Biochemist: A methionine sits on one helix of our target, a bacterial anti-sigma factor antagonist, between a lysine and a valine. How does our 83-residue minibinder meet it?

The target: MKVEYHLEDNVGIVKIIGDLDAYSIRELQKKFNSYLKDTVYFVLDLSELDFLDSTGLGTIINFVKYLAELEGALCIVNPKPKPRMVFEITQAYKIIDFYDDLESAKTAMKTAQES

The starting binder: GEVEEAERILERMKGIPPGDFEEIQRAFSELIRILFRMFDRLEEEGEEEDEEAEEELEEAKEIVREGFEIFLEALWKFQDGSR

The two are predicted to dock like this:
Amino acid sequence: MKVEYHLEDNVGIVKIIGDLDAYSIRELQKKFNSYLKDTVYFVLDLSELDFLDSTGLGTIINFVKYLAELEGALCIVNPKPKPRMVFEITQAYKIIDFYDDLESAKTAMKTAQES
Amino acid sequence: GEVEEAERILERMKGIPPGDFEEIQRAFSELIRILFRMFDRLEEEGEEEDEEAEEELEEAKEIVREGFEIFLEALWKFQDGSR
Repeated sequence: MKVEYHLEDNVGIVKIIGDLDAYSIRELQKKFNSYLKDTVYFVLDLSELDFLDSTGLGTIINFVKYLAELEGALCIVNPKPKPRMVFEITQAYKIIDFYDDLESAKTAMKTAQES
Repeated sequence: GEVEEAERILERMKGIPPGDFEEIQRAFSELIRILFRMFDRLEEEGEEEDEEAEEELEEAKEIVREGFEIFLEALWKFQDGSR
């Protein structure tokens, strides 16, 4: 697993590449905790996420819950077909906003922080 | 087949004590792997769609949804218990 990160207009853009499972969640959690020092508004770019298991899914749910407690937000952009199917089945769209492109997601997070 | 395998895993999940989050988590991961295998096979068919395979995938999705409810409840109890 690889994580790419940059801050843009107080929005943290986090791209996850490869697999999100029991072997990779600890690294992601450590990195996410450091990103929280910059902002509480995030875009999770899943365009290169190949695999997601129950551990990965639980980790994402926990990030969303934790950010909501901080009055921040997280949205997801561009999940591949298999992770997208999991999000649809679990009805994740009821608690997480999804976007079809990165610019729409960035705009939504900029708007959210200005409210 | 795969639907029957998924049903057996779901029945096993129903029998796992809620406090055994790790075992519930592993079982739910098995369900996700079955779903992904079915999805990959259906996509390899190309334009030759198999209505039976599509119906089986929809059945598997329902099983995974039910397994997710069990997983989510266990996840929340696990977090509360670690306070």

Structural biologist: The binder's second and third helices cover the target's Met85 and its neighbours, and extend past target Ser54 to Asn62. Every structure and binding effect here is predicted, with nothing synthesized or measured. Each variant is built on the best design so far, the template, and compared with it.

Biochemist: Take tryptophan in place of Phe28, aspartate in place of Ser29 and tryptophan in place of Asp40. Gain, loss or neutral?

Structural biologist: A large predicted loss, with no reliable placement of the binder. In the template, Phe28 rests against the target's Ser54, Ser29 hydrogen-bonds to it, and Asp40 pairs with target Lys82. Tryptophan cannot form that salt bridge, though any of the changes could be responsible.

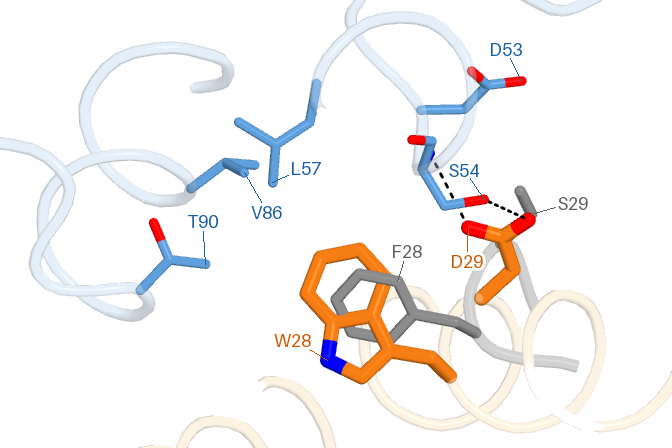
Tryptophan replaces Phe28 and aspartate Ser29 near target Asp53 and Ser54, with old side chains gray, new ones orange and target residues blue. Dashes in these pictures mark polar contacts in a single prediction; the text counts only contacts that most of the models share.

Biochemist: With glutamate in place of Asp40, methionine in place of Phe71 and serine in place of Trp76, does binding drop?

Structural biologist: Yes, predicted binding drops sharply. Glu40 keeps the salt bridge, but Met71 touches only target Ser54, where the ring also covered Gly58. Ser76 gives up a faint contact with target Lys65, and binder Gln79 loses its hydrogen bond to target Asn62. The third helix may be less well seated.

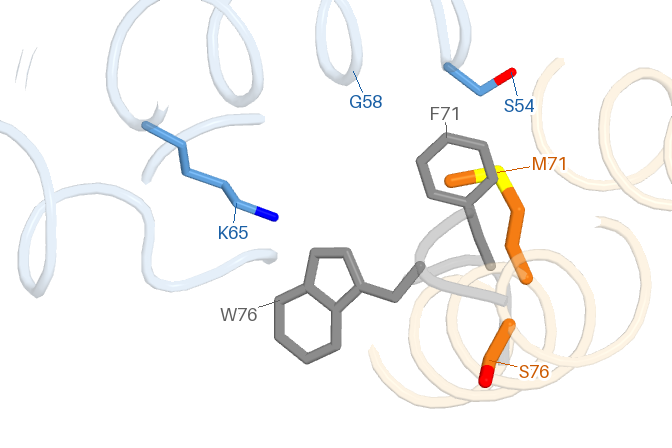
Methionine replaces Phe71 and serine Trp76, with target Ser54, Gly58 and Lys65.

Biochemist: Would ordering alanine in place of Leu35 and valine in place of Phe36 give me a better binder?

Structural biologist: No, a worse one is predicted. Both second-helix residues touch target Met85 in the template, and Phe36 also reaches Phe51, Lys82 and Val86. Now the binder shifts: Val36 meets target Met85 and Ile89, Ala35 only Ile89. The smaller side chains probably cannot fill the same space.

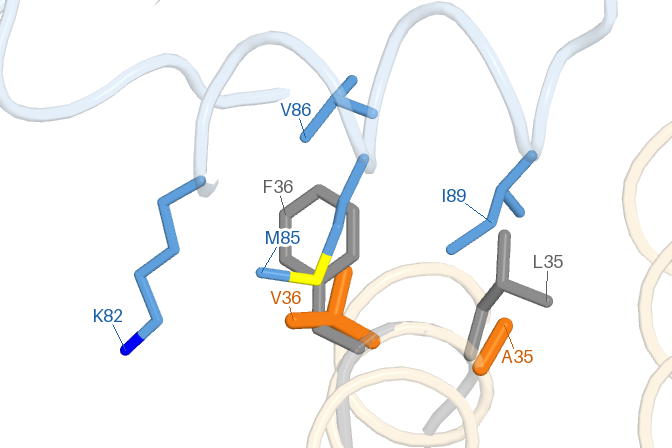
Valine replaces Phe36 and alanine Leu35 near target Met85 and Ile89, with the old binder laid onto the new pose.

Biochemist: How would you label leucine in place of Ile16 with alanine in place of Phe36?

Structural biologist: A predicted loss. Binder position 16 lies in a loop and has no lasting target contact either way. Ala36 still touches target Phe51 and Lys82 but leaves Met85 and Val86, so the missing ring is the likelier cause.

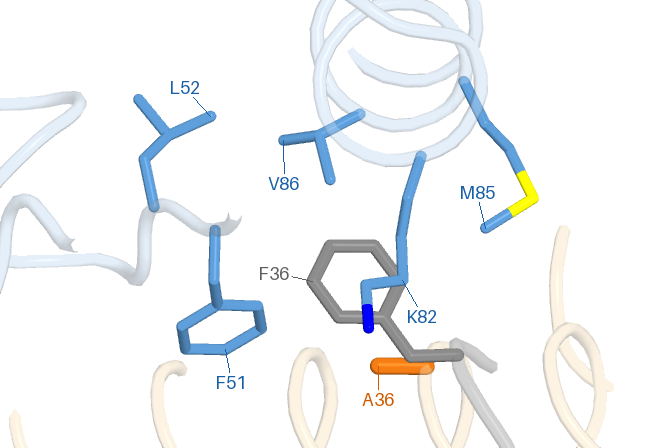
Alanine replaces Phe36 beside target Phe51, Lys82, Met85 and Val86.

Biochemist: Does binding fall with alanine in place of both Phe36 and Arg65?

Structural biologist: Yes, it is predicted to fall. Binder position 65 only grazes target Ile89, before and after, while Ala36 retains just target Phe51. Binder Arg33 gains a salt bridge to target Asp53, as in the previous variant, apparently without making up for the lost hydrophobic contact.

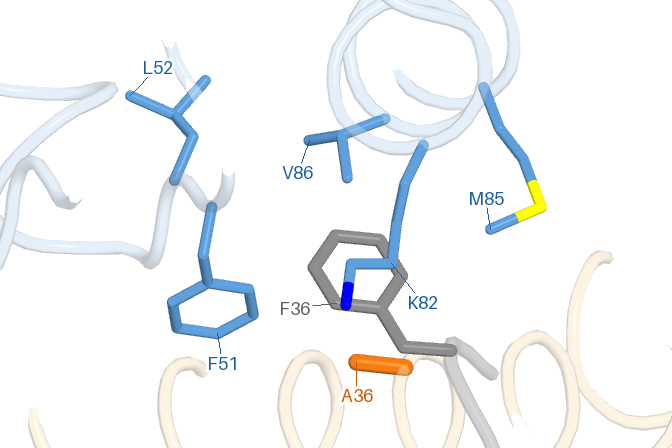
Alanine replaces Phe36, with target Phe51, Leu52, Met85 and Val86.

Biochemist: Would alanine in place of Ile32 and methionine in place of Leu75 be an improvement?

Structural biologist: No, the prediction is far worse, and the binder's position is uncertain. In the template, Ile32 lies against target Asp53 and Ser54, while Leu75 just brushes target Gly58 and Asn62. Trimming Ile32 may leave a gap, but the changes cannot be separated.

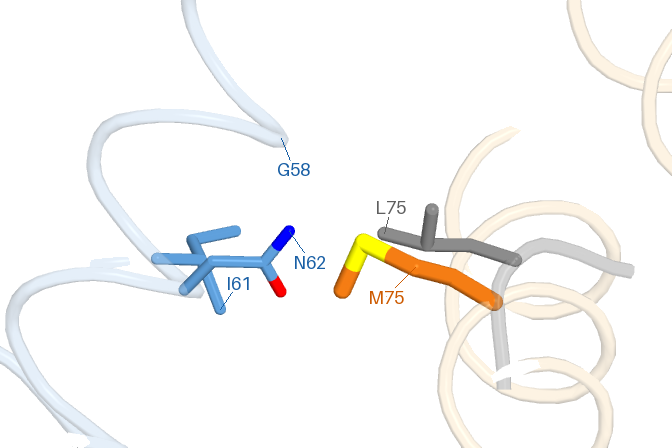
Methionine replaces Leu75 near target Gly58, Ile61 and Asn62.

Biochemist: Tyrosine in place of Phe78 and asparagine in place of Gln79: gain, loss or neutral?

Structural biologist: A predicted gain, and this becomes the template. Near the end of the third helix, Asn79 keeps the hydrogen bond to target Asn62 with a shorter side chain, and neither ring at 78 holds on to the target. The contacts don't explain the gain.

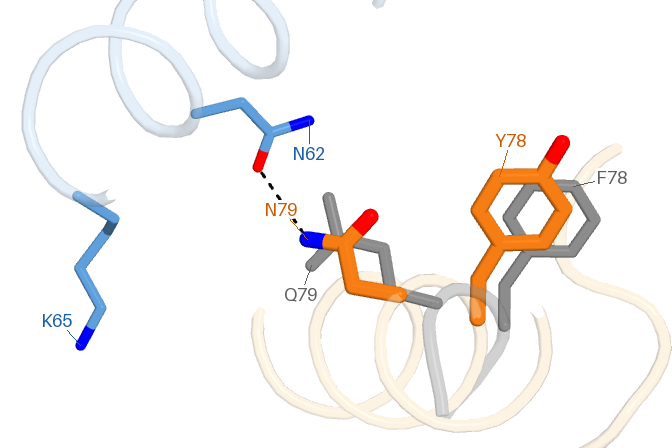
Asparagine replaces Gln79 and tyrosine Phe78 near target Asn62 and Lys65.

Biochemist: Judge tyrosine in place of Leu35, aspartate in place of Arg65 and isoleucine in place of Phe68. Does binding drop?

Structural biologist: Yes, steeply in the prediction, which finds no dependable arrangement. In this template, Leu35 touches target Met85, Arg65 lies along target Ile89, and Phe68 spans target Leu57, Ile61 and Thr90. That largely nonpolar surface may suit neither a short acid nor the loss of a ring.

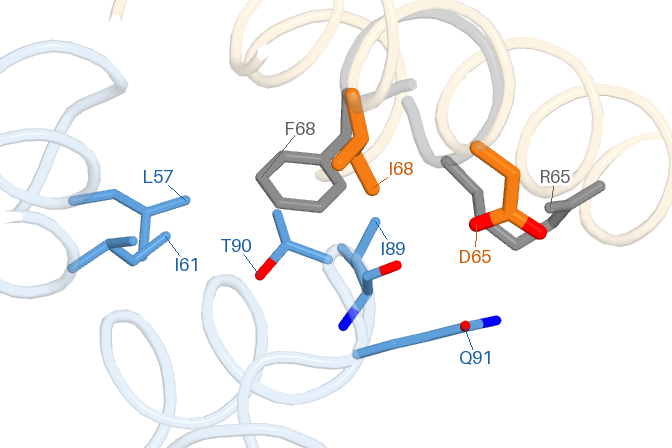
Isoleucine replaces Phe68 and aspartate Arg65 near target Leu57, Ile61, Ile89 and Thr90.

Biochemist: Should I expect a better binder from asparagine in place of Gln25 and phenylalanine in place of Leu75?

Structural biologist: No, expect a worse one. Asn25 keeps a backbone hydrogen bond to target Ser54 and trades packing against Thr55 for hydrogen bonds to both, while binder Ser29 loses its bond to the Ser54 backbone. Phe75 meets target Gly58 and Asn62 instead of Ile61, perhaps a poorer fit.

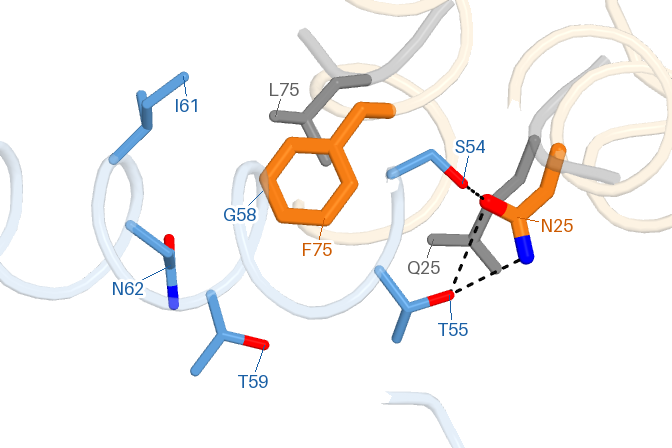
Asparagine replaces Gln25 and phenylalanine Leu75 near target Ser54, Thr55, Gly58 and Asn62.

Biochemist: What label goes on tyrosine in place of Phe68, tryptophan in place of Phe71 and glutamate in place of Trp76?

Structural biologist: A predicted gain, so all of these enter the template. Trp71 keeps target Ser54 and Gly58 and extends to Leu57 and Ile61. Tyr68 holds target Leu57 and Thr90 but releases Ile61, and Glu76 gives up the old ring's contacts with target Ile61 and Lys65. Glycine has no side chain, which plausibly leaves room for the broad ring at 71, though no variant isolates that change.

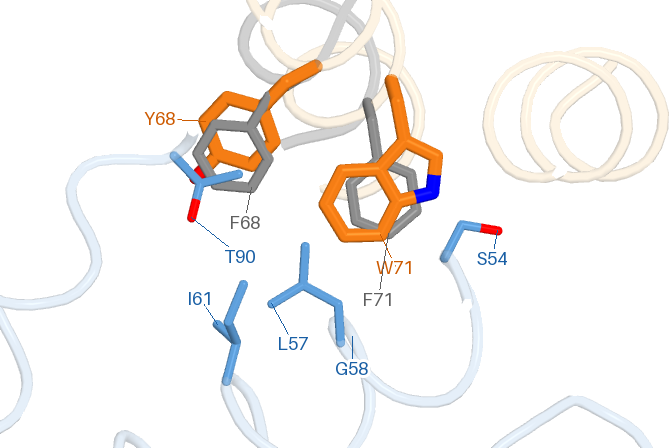
Tryptophan replaces Phe71 and tyrosine Phe68 against target Leu57, Gly58, Ile61 and Thr90.

Biochemist: Does binding weaken with glutamate in place of Phe39 and aspartate in place of Lys61?

Structural biologist: Yes, greatly, by prediction, and no trustworthy complex emerges. The template's Phe39 covers target Pro81, Lys82 and Met85, and its Lys61 lies across target Met85 and Ile89, presumably using its hydrocarbon stem. Carboxylates are probably costly against such a greasy patch.

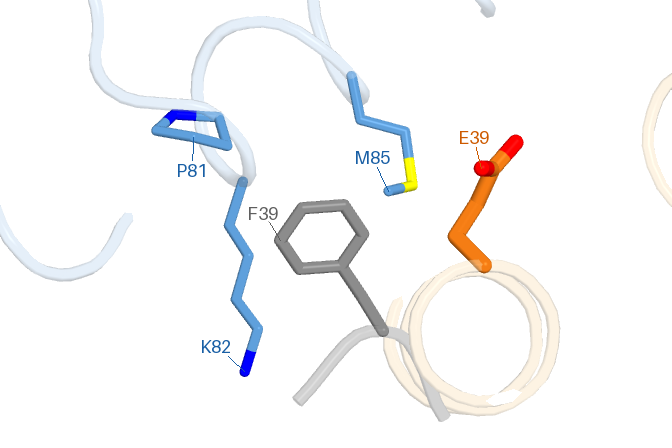
Glutamate replaces Phe39 beside target Pro81, Lys82 and Met85.

Biochemist: Would I do better ordering asparagine in place of Arg33 and tryptophan in place of Phe36?

Structural biologist: No, much worse, as modelled. Arg33 here touches target Phe51 and pairs with Asp53; Asn33 loses the salt bridge and hardly reaches Phe51. Trp36 adds target Leu52 and Pro83 but leaves Met85. Either the lost charge or the displaced ring could matter.

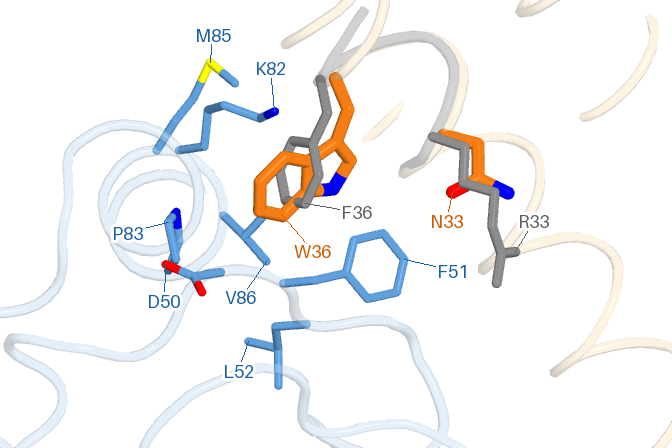
Tryptophan replaces Phe36 and asparagine Arg33 near target Phe51, Leu52, Pro83 and Met85.

Biochemist: Gain, loss or neutral for glutamate in place of Asp40 and glutamine in place of Leu57?

Structural biologist: A predicted loss. Glu40 keeps the salt bridge to target Lys82 but no longer nestles against it. Binder Leu57 had no stable target contact, and glutamine only skims target Met85. Such small differences leave the cause unclear.

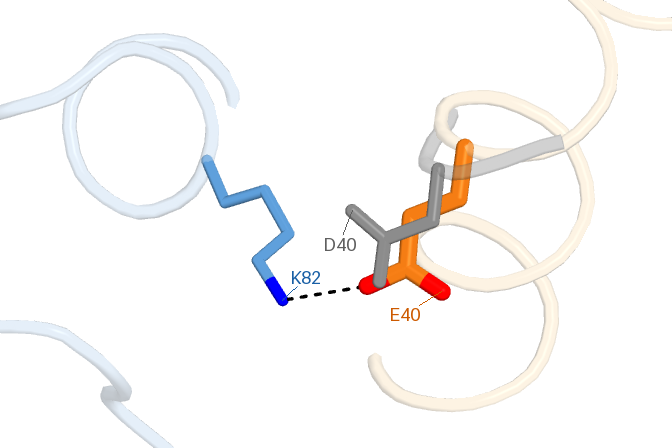
Glutamate replaces Asp40 opposite target Lys82.

Biochemist: With asparagine in place of Gln25 and proline in place of Glu73, does binding drop?

Structural biologist: No, predicted binding climbs, and both changes join the template. Asn25 again hydrogen-bonds to target Ser54 and Thr55, while binder Ser29 loses its bonds to Ser54. Position 73 has no persistent target contact, and proline usually strains a helix, so the contacts offer no clear explanation. Asn25 also appeared in a losing variant, so the accompanying changes seem to matter.

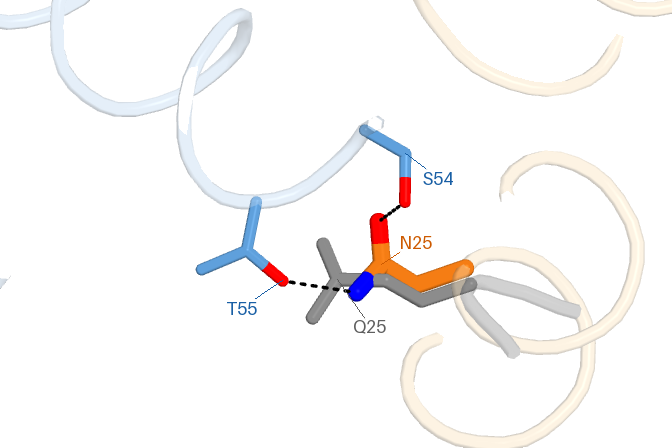
Asparagine replaces Gln25 beside target Ser54 and Thr55.

Biochemist: Would serine in place of Arg65 and glutamine in place of Tyr68 give me a better binder?

Structural biologist: No, a far worse one is predicted. Ser65 scarcely reaches target Ile89, which arginine lay against. Gln68 still touches target Thr90 and gains a hydrogen bond to its backbone, but loses Leu57. The polar bond seems a poor exchange for nonpolar coverage.

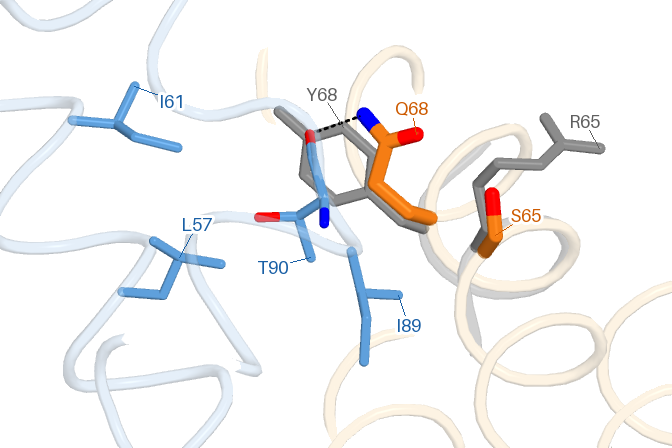
Glutamine replaces Tyr68 and serine Arg65 near target Leu57, Ile89 and Thr90.

Biochemist: Label threonine in place of Asn25, serine in place of Phe28 and tryptophan in place of Lys61.

Structural biologist: A large predicted loss. Thr25 touches target Ser54 and Thr55 without asparagine's hydrogen bonds, and Ser28 bonds to Ser54 where a ring used to rest. Trp61 adds target Glu88 to Met85 and Ile89, but binder Phe36 slips off Met85, and binder Glu76 loses a salt bridge it now has in the template, to target Lys65. The trouble could lie at either end.

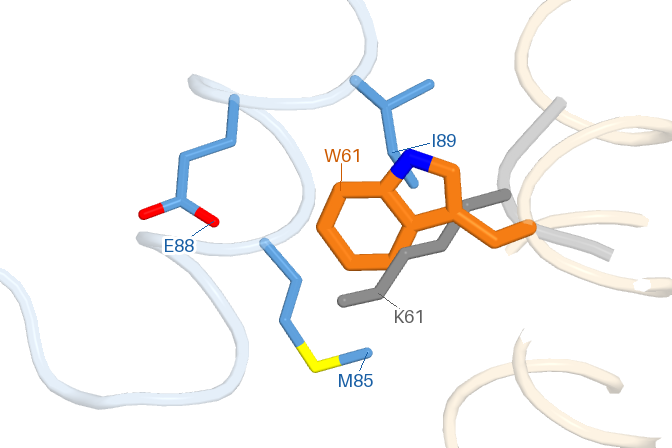
Tryptophan replaces Lys61 against target Met85, Glu88 and Ile89.

Biochemist: Does binding drop with isoleucine in place of Phe36 and threonine in place of Leu75?

Structural biologist: Yes, the predicted drop is large. Ile36 keeps only target Lys82, losing Phe51, Met85 and Val86, and Thr75 gives up light contacts with target Gly58, Ile61 and Asn62. Being hydrophobic is probably not enough at 36 without the ring's reach.

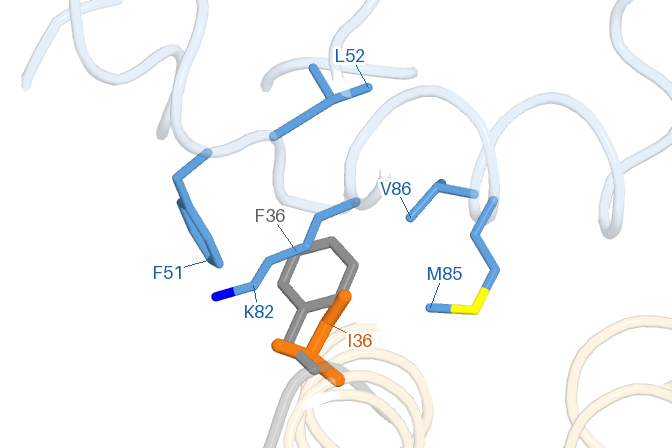
Isoleucine replaces Phe36 near target Phe51, Lys82, Met85 and Val86.

Biochemist: Which design comes out best overall?

Structural biologist: The template carrying Asn25, Tyr68, Trp71, Pro73, Glu76, Tyr78 and Asn79. It is predicted to be far better than the start, with a confidently modelled interface.

Its sequence: GEVEEAERILERMKGIPPGDFEEINRAFSELIRILFRMFDRLEEEGEEEDEEAEEELEEAKEIVREGYEIWLPALEKYNDGSR

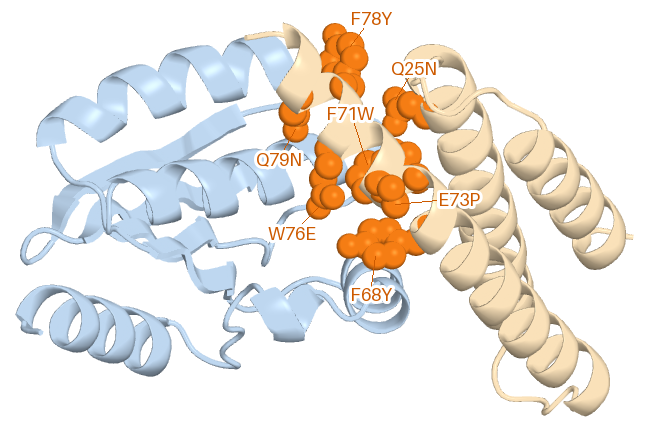
The final complex, with the target pale blue, the binder pale orange and side chains that differ from the start as orange spheres.

Biochemist: So what does this target want from a binder?

Structural biologist: The predictions favor nonpolar cover around target Met85 and Ile89, supplied by binder Leu35, Phe36, Phe39 and Val64 and the long side chains of Lys61 and Arg65. Phenylalanine at 36 has the most support, since every variant replacing it fares worse. They also favor aromatic rings at binder 68 and 71 over target Leu57, Gly58, Ile61 and Thr90, with Phe28 and Ile32 against target Ser54.

Around the edges, the favored design has asparagines at 25 and 79 hydrogen-bonding to target Ser54, Thr55 and Asn62, while Arg33, Asp40 and Glu76 pair with target Asp53, Lys82 and Lys65 respectively. The predictions argue against shrinking the central side chains, putting acids on the Met85 patch or trading rings for hydrogen bonds. Because the changes came in groups, each preference for a single position remains an inference.